Scientist: The target is a MORN repeat variant from Streptomycetaceae, possibly a single domain of it: MQRINFDDPDVGKDEDLRVVYRDELFTGEVEEFAGDARVALSTYRDGVPDGPTIEWYPDGTLRSKGSLRMGQVVGEFKDWHPNGVLAVSRIFDERTTLVEHYEWDRNGLPTLTWRFADEEAAHSAW

The starting nanobody, numbered sequentially along its chain, is: QVQLVESGGGLVQAGGSLRLSCAASGSISSFFQMGWYRQAPGKQRELVAAISNNGRIIYADSVKGRFTLSRDNAKNTVYLQMNSLKPEDTAVYYCNVFGTRDYWGQGTQVTVSS

Co-folded model of the target and the binder:
Amino acid sequence: MQRINFDDPDVGKDEDLRVVYRDELFTGEVEEFAGDARVALSTYRDGVPDGPTIEWYPDGTLRSKGSLRMGQVVGEFKDWHPNGVLAVSRIFDERTTLVEHYEWDRNGLPTLTWRFADEEAAHSAW
Amino acid sequence: QVQLVESGGGLVQAGGSLRLSCAASGSISSFFQMGWYRQAPGKQRELVAAISNNGRIIYADSVKGRFTLSRDNAKNTVYLQMNSLKPEDTAVYYCNVFGTRDYWGQGTQVTVSS
């Protein structure tokens, strides 16, 4: 799988914001740096986000992780606080609809908890 | 980089109505979700209503039938029409957009007096 740098002068975007490399829609991995630190690694197919995506804080701590299909998030998408504590988890179904959403503060205390299934169960009691 | 402009909050009597607006600008060509969350004092922030990129809308059970979320794609704006307001709807309402990162508005206070 080809891997290119986001800042490569041969990297661009077309009018639909698809990634182009040397005048062709790009398939492969795109990495991004802040100074010498890698801060992103993303997967593209025909210039569209498709596959794993990972981001790091500049110190190398994991910042976010998830997967896309045809430009849309699938499954679980997670973010972390700079101290390494899980901060956000979202779960999307195969129709790209949010079905679960959780958040925690930097100490790991829940600050948001939502599940579509809980809403549907409460609704069904009517 | 994304900027959110919220408006429409305020003080209203029980049974009244308010309409919240959130306009998104910047690098926003594909958001996976746009919507509204709220937080009352001493409570966790909770989902109110959200719309996915595919147009599907979800509501918290406590607001179904009273609140309506809509989106103007040309303006990248979501609206929350809040009818039949109750004192328990009193909260700070936050606009949220999710692309691969979260963007949150500064919050707007909604106060429903009895």

Colleague: All the structures and binding effects we discuss come from computation, not from laboratory measurement.

Scientist: The first mutant is I58V, in the binder's CDR2, where the isoleucine lies against target L98 and W114. What happens?

Colleague: It is predicted to be neutral, so the starting design remains our template. Valine, shorter by one carbon, keeps W114 and loses L98. That lost contact seems to matter little here.

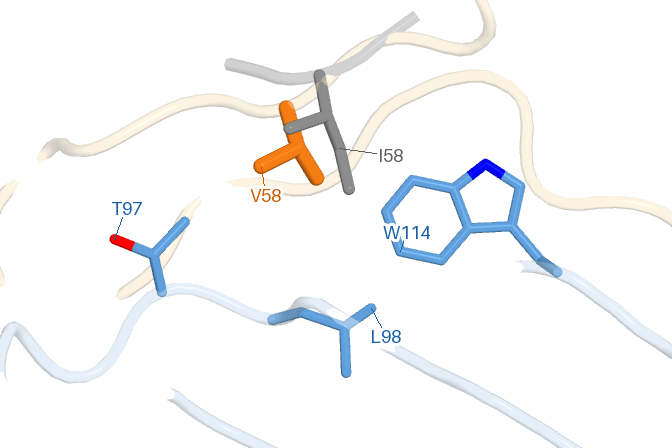
I58V beside target T97, L98 and W114, with the old side chain in gray, the new one in orange and target residues in blue. Throughout, dashed lines are the polar contacts of just the one model drawn; the description keeps to bonds found in a majority of the models.

Scientist: What about N54G/I58L? Both are in CDR2, where N54 hydrogen-bonds to the backbone of target R95 and I58 has the same partners as before.

Colleague: The modelled interface improves, and this becomes the template. G54 has no stable contact, while L58 rests on target W114 and F116. Binder D61 also loses a backbone hydrogen bond to target E119. Leucine may suit the aromatic patch, or glycine may let the loop turn more easily, but their contributions cannot be separated.

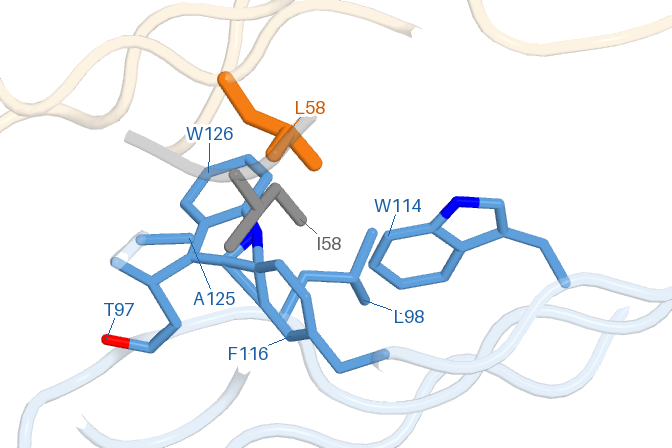
I58L with target T97, L98, W114, F116, A125 and W126.

Scientist: G99S changes a CDR3 glycine that makes no lasting contact with the target. Does it matter?

Colleague: It is predicted to be beneficial and is carried forward. Serine makes no lasting contact either, although binder F32 now touches target G71. The contacts offer little explanation. Serine allows fewer backbone conformations than glycine, so perhaps it steadies the loop.

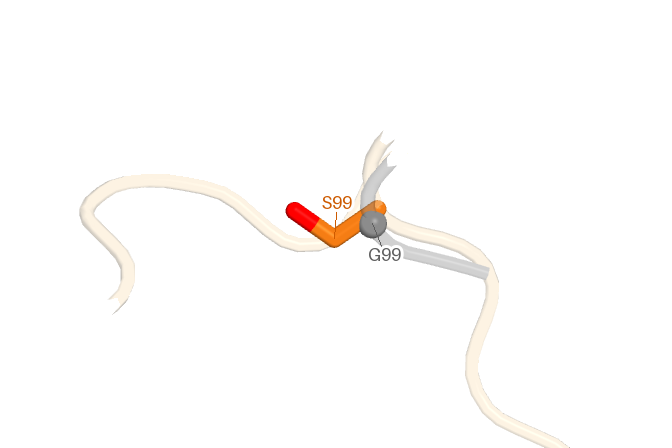
G99S, with no target residue near enough to be drawn.

Scientist: Next door in CDR3, F98 packs against target F77, R90 and F92. How does F98M fare?

Colleague: The calculation strongly disfavors it, and the template stays. The binder can no longer be placed reliably on the target. Methionine is hydrophobic too, but a flexible chain probably cannot replace a flat, rigid ring among those phenylalanines and the arginine.

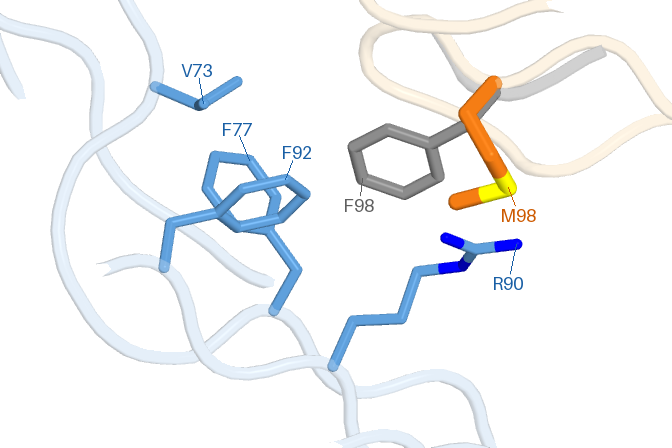
F98M laid onto the template's pose, with target V73, F77, R90 and F92.

Scientist: R101, also in CDR3, forms a salt bridge with target E55 and sits near the like charge of target R63. What does R101K do?

Colleague: It is predicted to impair binding severely, so arginine stays. Lysine still forms the salt bridge and is still near R63. Binder T100 loses target T53, while binder Q33 and R45 gain packing on target L98 and L112. These changes hardly explain so large a drop. Arginine's broad, flat guanidinium group may offer a geometry that charge alone cannot supply.

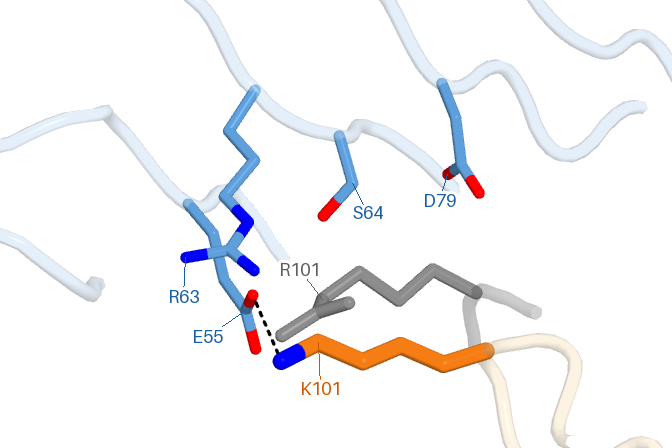
R101K with target E55, R63, S64 and D79.

Scientist: Take T100R/D102H in the same loop. T100 touches target T53, L68 and F77. D102 makes a salt bridge with target R90, close to the acidic D79 and E103.

Colleague: The modelled interface deteriorates sharply, and neither mutation is kept. No dependable binding pose emerges. Arginine may be too long for the threonine's space, and histidine gives up the negative charge facing R90. Either could be responsible.

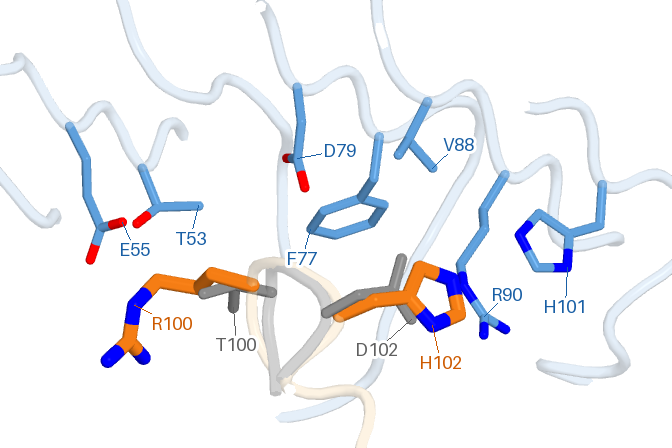
T100R/D102H laid onto the template's pose, with target T53, E55, F77, D79, V88, R90 and H101.

Scientist: What if binder F98, against target F77, R90 and F92, is changed by F98S?

Colleague: That is predicted to be highly deleterious, so the template is unchanged. The binder's placement again becomes uncertain. A small polar side chain presumably leaves the aromatic site unfilled, which fits the idea that the ring is important.

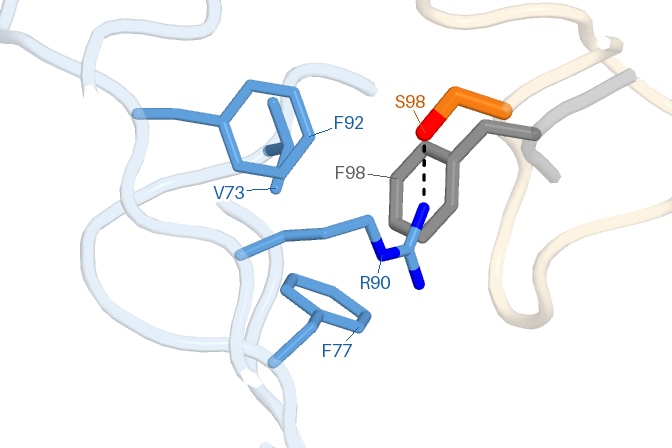
F98S with target V73, F77, R90 and F92.

Scientist: L58S/D102N spans CDR2 and CDR3. L58 lies on target W114 and F116, and D102 pairs with target R90. What is the prediction?

Colleague: The pair is heavily disfavored by the calculation and is dropped. The binder shifts, with S58 hydrogen-bonding to the backbone of target L98, and N102 to target R90 and E103. Binder N53 and K64 lose their hydrogen bonds to target Q72 and H123. The new bonds probably cannot repay the loss of hydrophobic packing and a salt bridge, though each mutation's share is unknown.

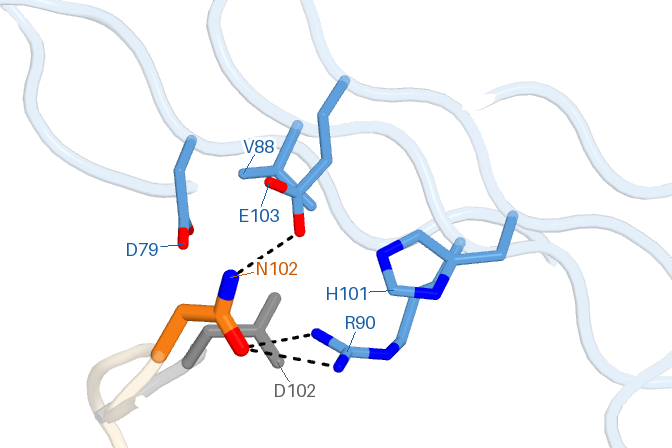
D102N with target D79, V88, R90, H101 and E103.

Scientist: Now R56W/R101N. In CDR2, R56 only grazes target T97 and F116, while R101 has its salt bridge to target E55.

Colleague: This mutant is predicted to impair binding, and we keep the template. W56 packs against target W114 and F116, and N101 makes an uncharged hydrogen bond to E55. The pose moves, and binder F32 trades target L68 and G71 for F92. Given the lysine result, losing R101 is a plausible cause, but tryptophan is not tested alone.

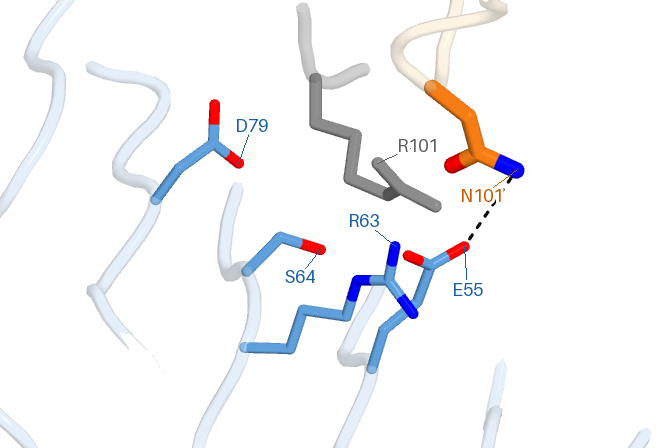
R101N with target E55, R63, S64 and D79.

Scientist: In CDR1, F32 covers target L68, G71 and V73. How does F32I compare?

Colleague: It is predicted to be deleterious, so phenylalanine stays. Isoleucine keeps V73 and gains target F92, but leaves L68 and G71, and binder N53 loses its hydrogen bond to target Q72. A compact, branched side chain may span this patch less well than the ring.

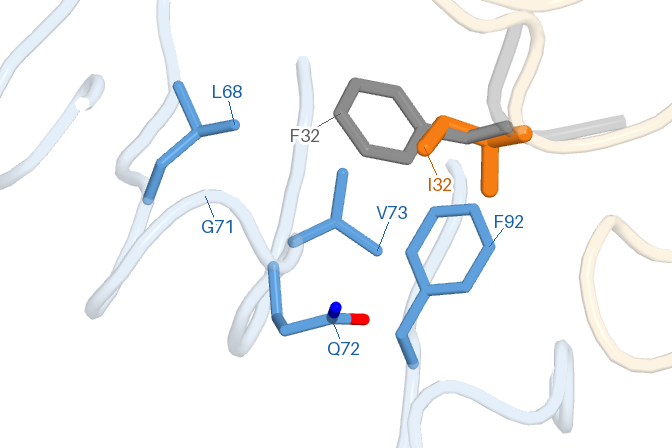
F32I with target L68, G71, Q72, V73 and F92.

Scientist: And F98N/T100P in CDR3? F98 meets target F77, R90 and F92, and T100 meets target T53, L68 and F77.

Colleague: Binding is predicted to suffer greatly, and the template stands. The calculation finds no convincing pose. Removing the ring could be enough, judging by the single mutants at that position. Proline might also distort the loop, but its own effect is hidden.

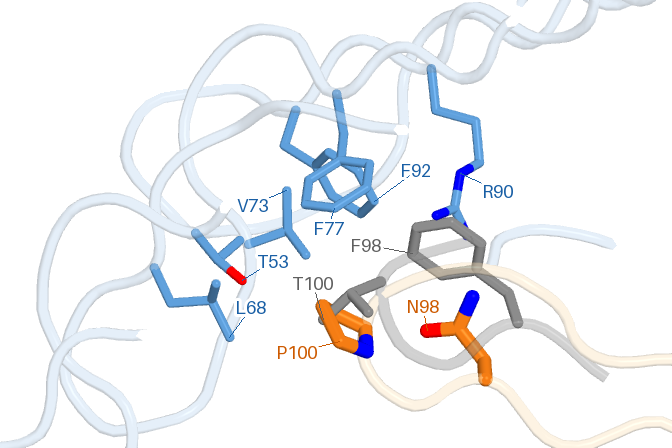
F98N/T100P with target T53, L68, V73, F77, R90 and F92.

Scientist: F32H puts a different ring where binder F32 contacts target L68, G71 and V73. What follows?

Colleague: The calculation disfavors it, so it is not carried forward. Histidine retains only V73, and new packing elsewhere, such as binder S29 on target L17, does not compensate. Together with isoleucine, this suggests that the patch prefers a side chain that is both broad and nonpolar.

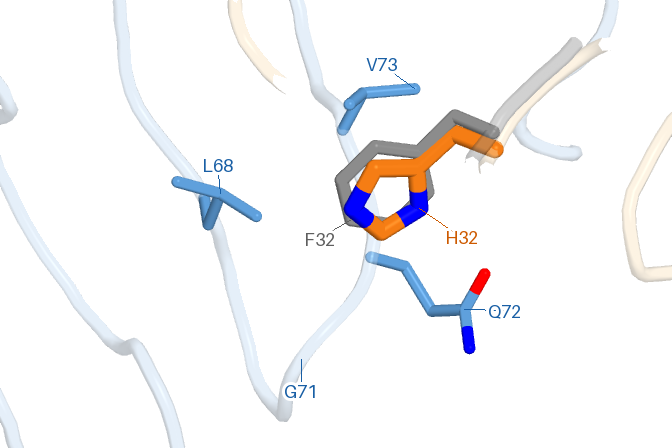
F32H with target L68, G71, Q72 and V73.

Scientist: Consider F98Y/R101W. These replace the CDR3 ring against target F77, R90 and F92, and the arginine paired with target E55.

Colleague: The modelled interface deteriorates drastically, and both original residues stay. There is no trustworthy pose to inspect. Tyrosine's hydroxyl may not fit, and tryptophan cannot form the salt bridge. Since they change together, we cannot say whether tyrosine alone would be tolerated.

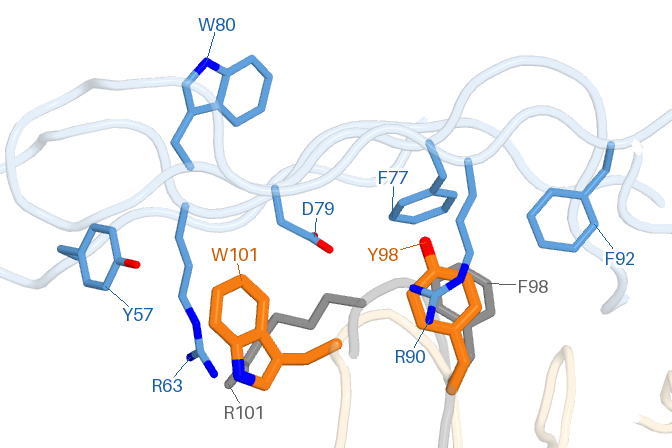
F98Y/R101W with target Y57, R63, F77, D79, W80, R90 and F92.

Scientist: Q33 in CDR1 just brushes target R90 and L98. What does Q33Y bring?

Colleague: The predicted effect is neutral, and the template is retained. Tyrosine packs against target R90, L98 and H101 and hydrogen-bonds to H101. But the binder shifts: its framework Y37 moves its hydrogen bond from H101 to target E103, and its F32 leaves target L68 and G71. The gains and losses seem to cancel.

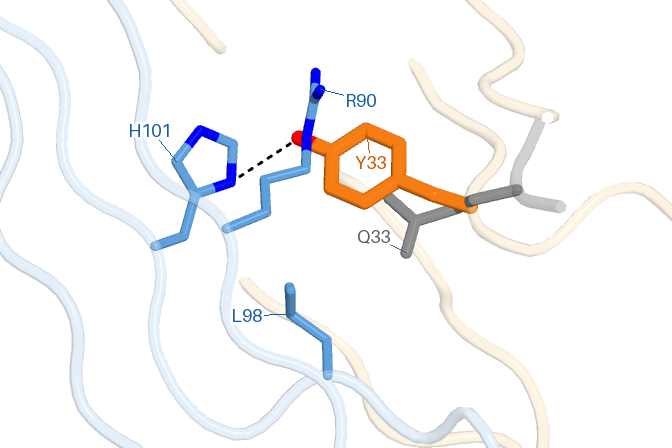
Q33Y with target R90, L98 and H101.

Scientist: S29, also in CDR1, has only a glancing contact with target L17. How about S29E?

Colleague: Predicted binding is essentially unchanged, so serine stays. Glutamate skims target K13 and L17 without forming a salt bridge, and binder K64 loses its hydrogen bond to target H123. This position is probably too peripheral for the added charge to count.

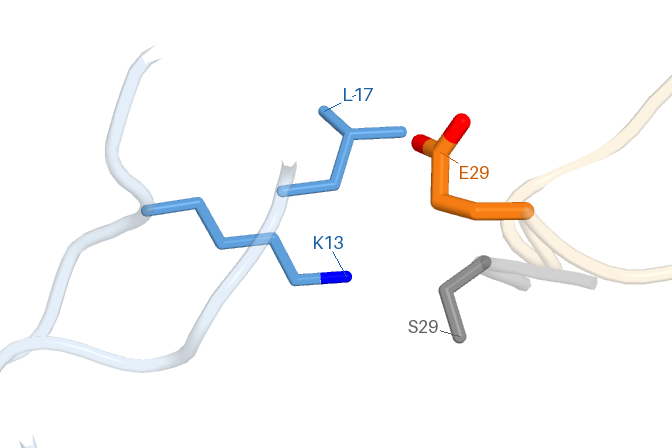
S29E with target K13 and L17.

Scientist: F32L/D102S alters the CDR1 ring on target L68, G71 and V73, and the CDR3 partner of target R90. How does it come out?

Colleague: It is predicted to be strongly deleterious and is set aside. L32 touches target L68, V73 and F77, while S102 hydrogen-bonds to R90 and touches target V88. The salt bridge to R90 is gone, as is the one from binder R45 to target E103. Every mutant lacking D102 so far fares very poorly, which hints that its charge matters, but each carries another mutation too.

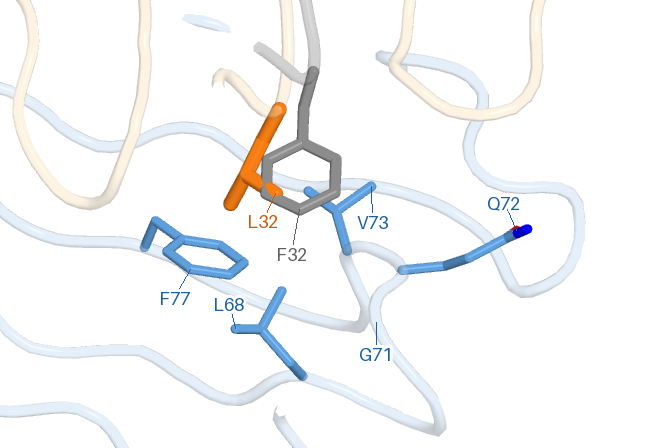
F32L with target L68, G71, Q72, V73 and F77.

Scientist: What about L58V in CDR2, where the leucine rests on target W114 and F116?

Colleague: The calculation favors it, and it becomes the template. Valine keeps both aromatic partners and adds target L98. Binder F32 trades target G71 for F77, and binder Q33 gains target F92. Binder R45 loses its salt bridge to target E103 but packs on target L112. The smaller side chain may let the surfaces settle together. Valine in place of isoleucine is neutral in the starting design, so its value may depend on G54 and S99 being present.

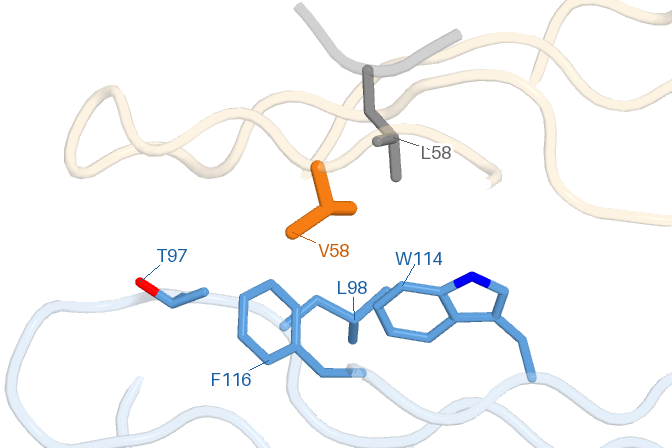
L58V with target T97, L98, W114 and F116.

Scientist: Then R56Y/F98L. In this template, R56 lies along target R95, T96 and T97 and hydrogen-bonds to the R95 backbone. F98 still meets target F77, R90 and F92.

Colleague: The calculation disfavors it by a wide margin, so the template holds. The binder's position is left unresolved. Leucine, like methionine, probably cannot stand in for the ring, though disturbing the R56 contacts may contribute.

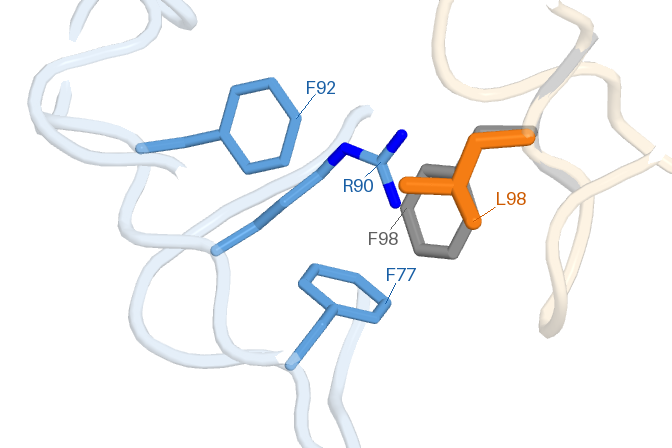
F98L laid onto the template's pose, with target F77, R90 and F92.

Scientist: Which design is best overall?

Colleague: The one carrying N54G/I58V/G99S relative to the start. It is predicted to bind far better, with a confidently modelled interface. Its sequence is: QVQLVESGGGLVQAGGSLRLSCAASGSISSFFQMGWYRQAPGKQRELVAAISNGGRIVYADSVKGRFTLSRDNAKNTVYLQMNSLKPEDTAVYYCNVFSTRDYWGQGTQVTVSS

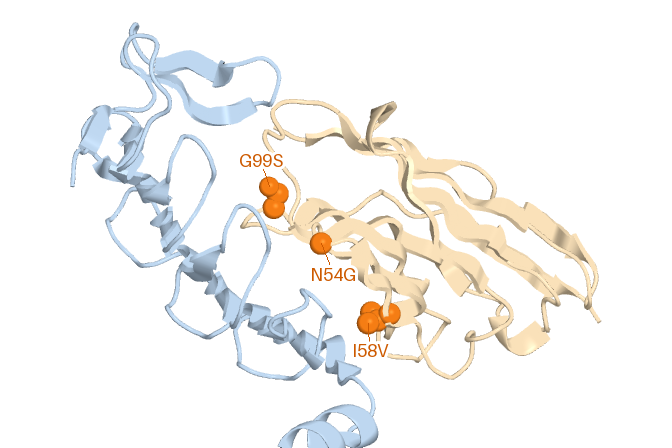
The final complex, with the target pale blue, the binder pale orange and the side chains that differ from the start as orange spheres.

Scientist: So what does this target want from a binder?

Colleague: The predictions favor phenylalanine at binder position 98, against target F77, R90 and F92, and arginine at 101, paired with target E55. They also favor phenylalanine at 32, over target L68, V73 and F77. Aspartate at 102, facing target R90, looks worth keeping, although that evidence comes only from double mutants.

Position 58 does best with a compact hydrophobic residue, valine, on target L98, W114 and F116. Serine is favored at 99, and glycine at 54 is part of an improved pair. The final model also has binder S52, N53 and R56 hydrogen-bonding to the target's loops, with framework Y37, Q44, R45 and L47 along target H101 and P110 to W114. Binder positions 29 and 33 tolerate the substitutions tried, without predicted gain.

The predictions argue against removing the binder's phenylalanine rings, treating lysine as equivalent to arginine, or trading hydrophobic packing and salt bridges together for extra hydrogen bonds.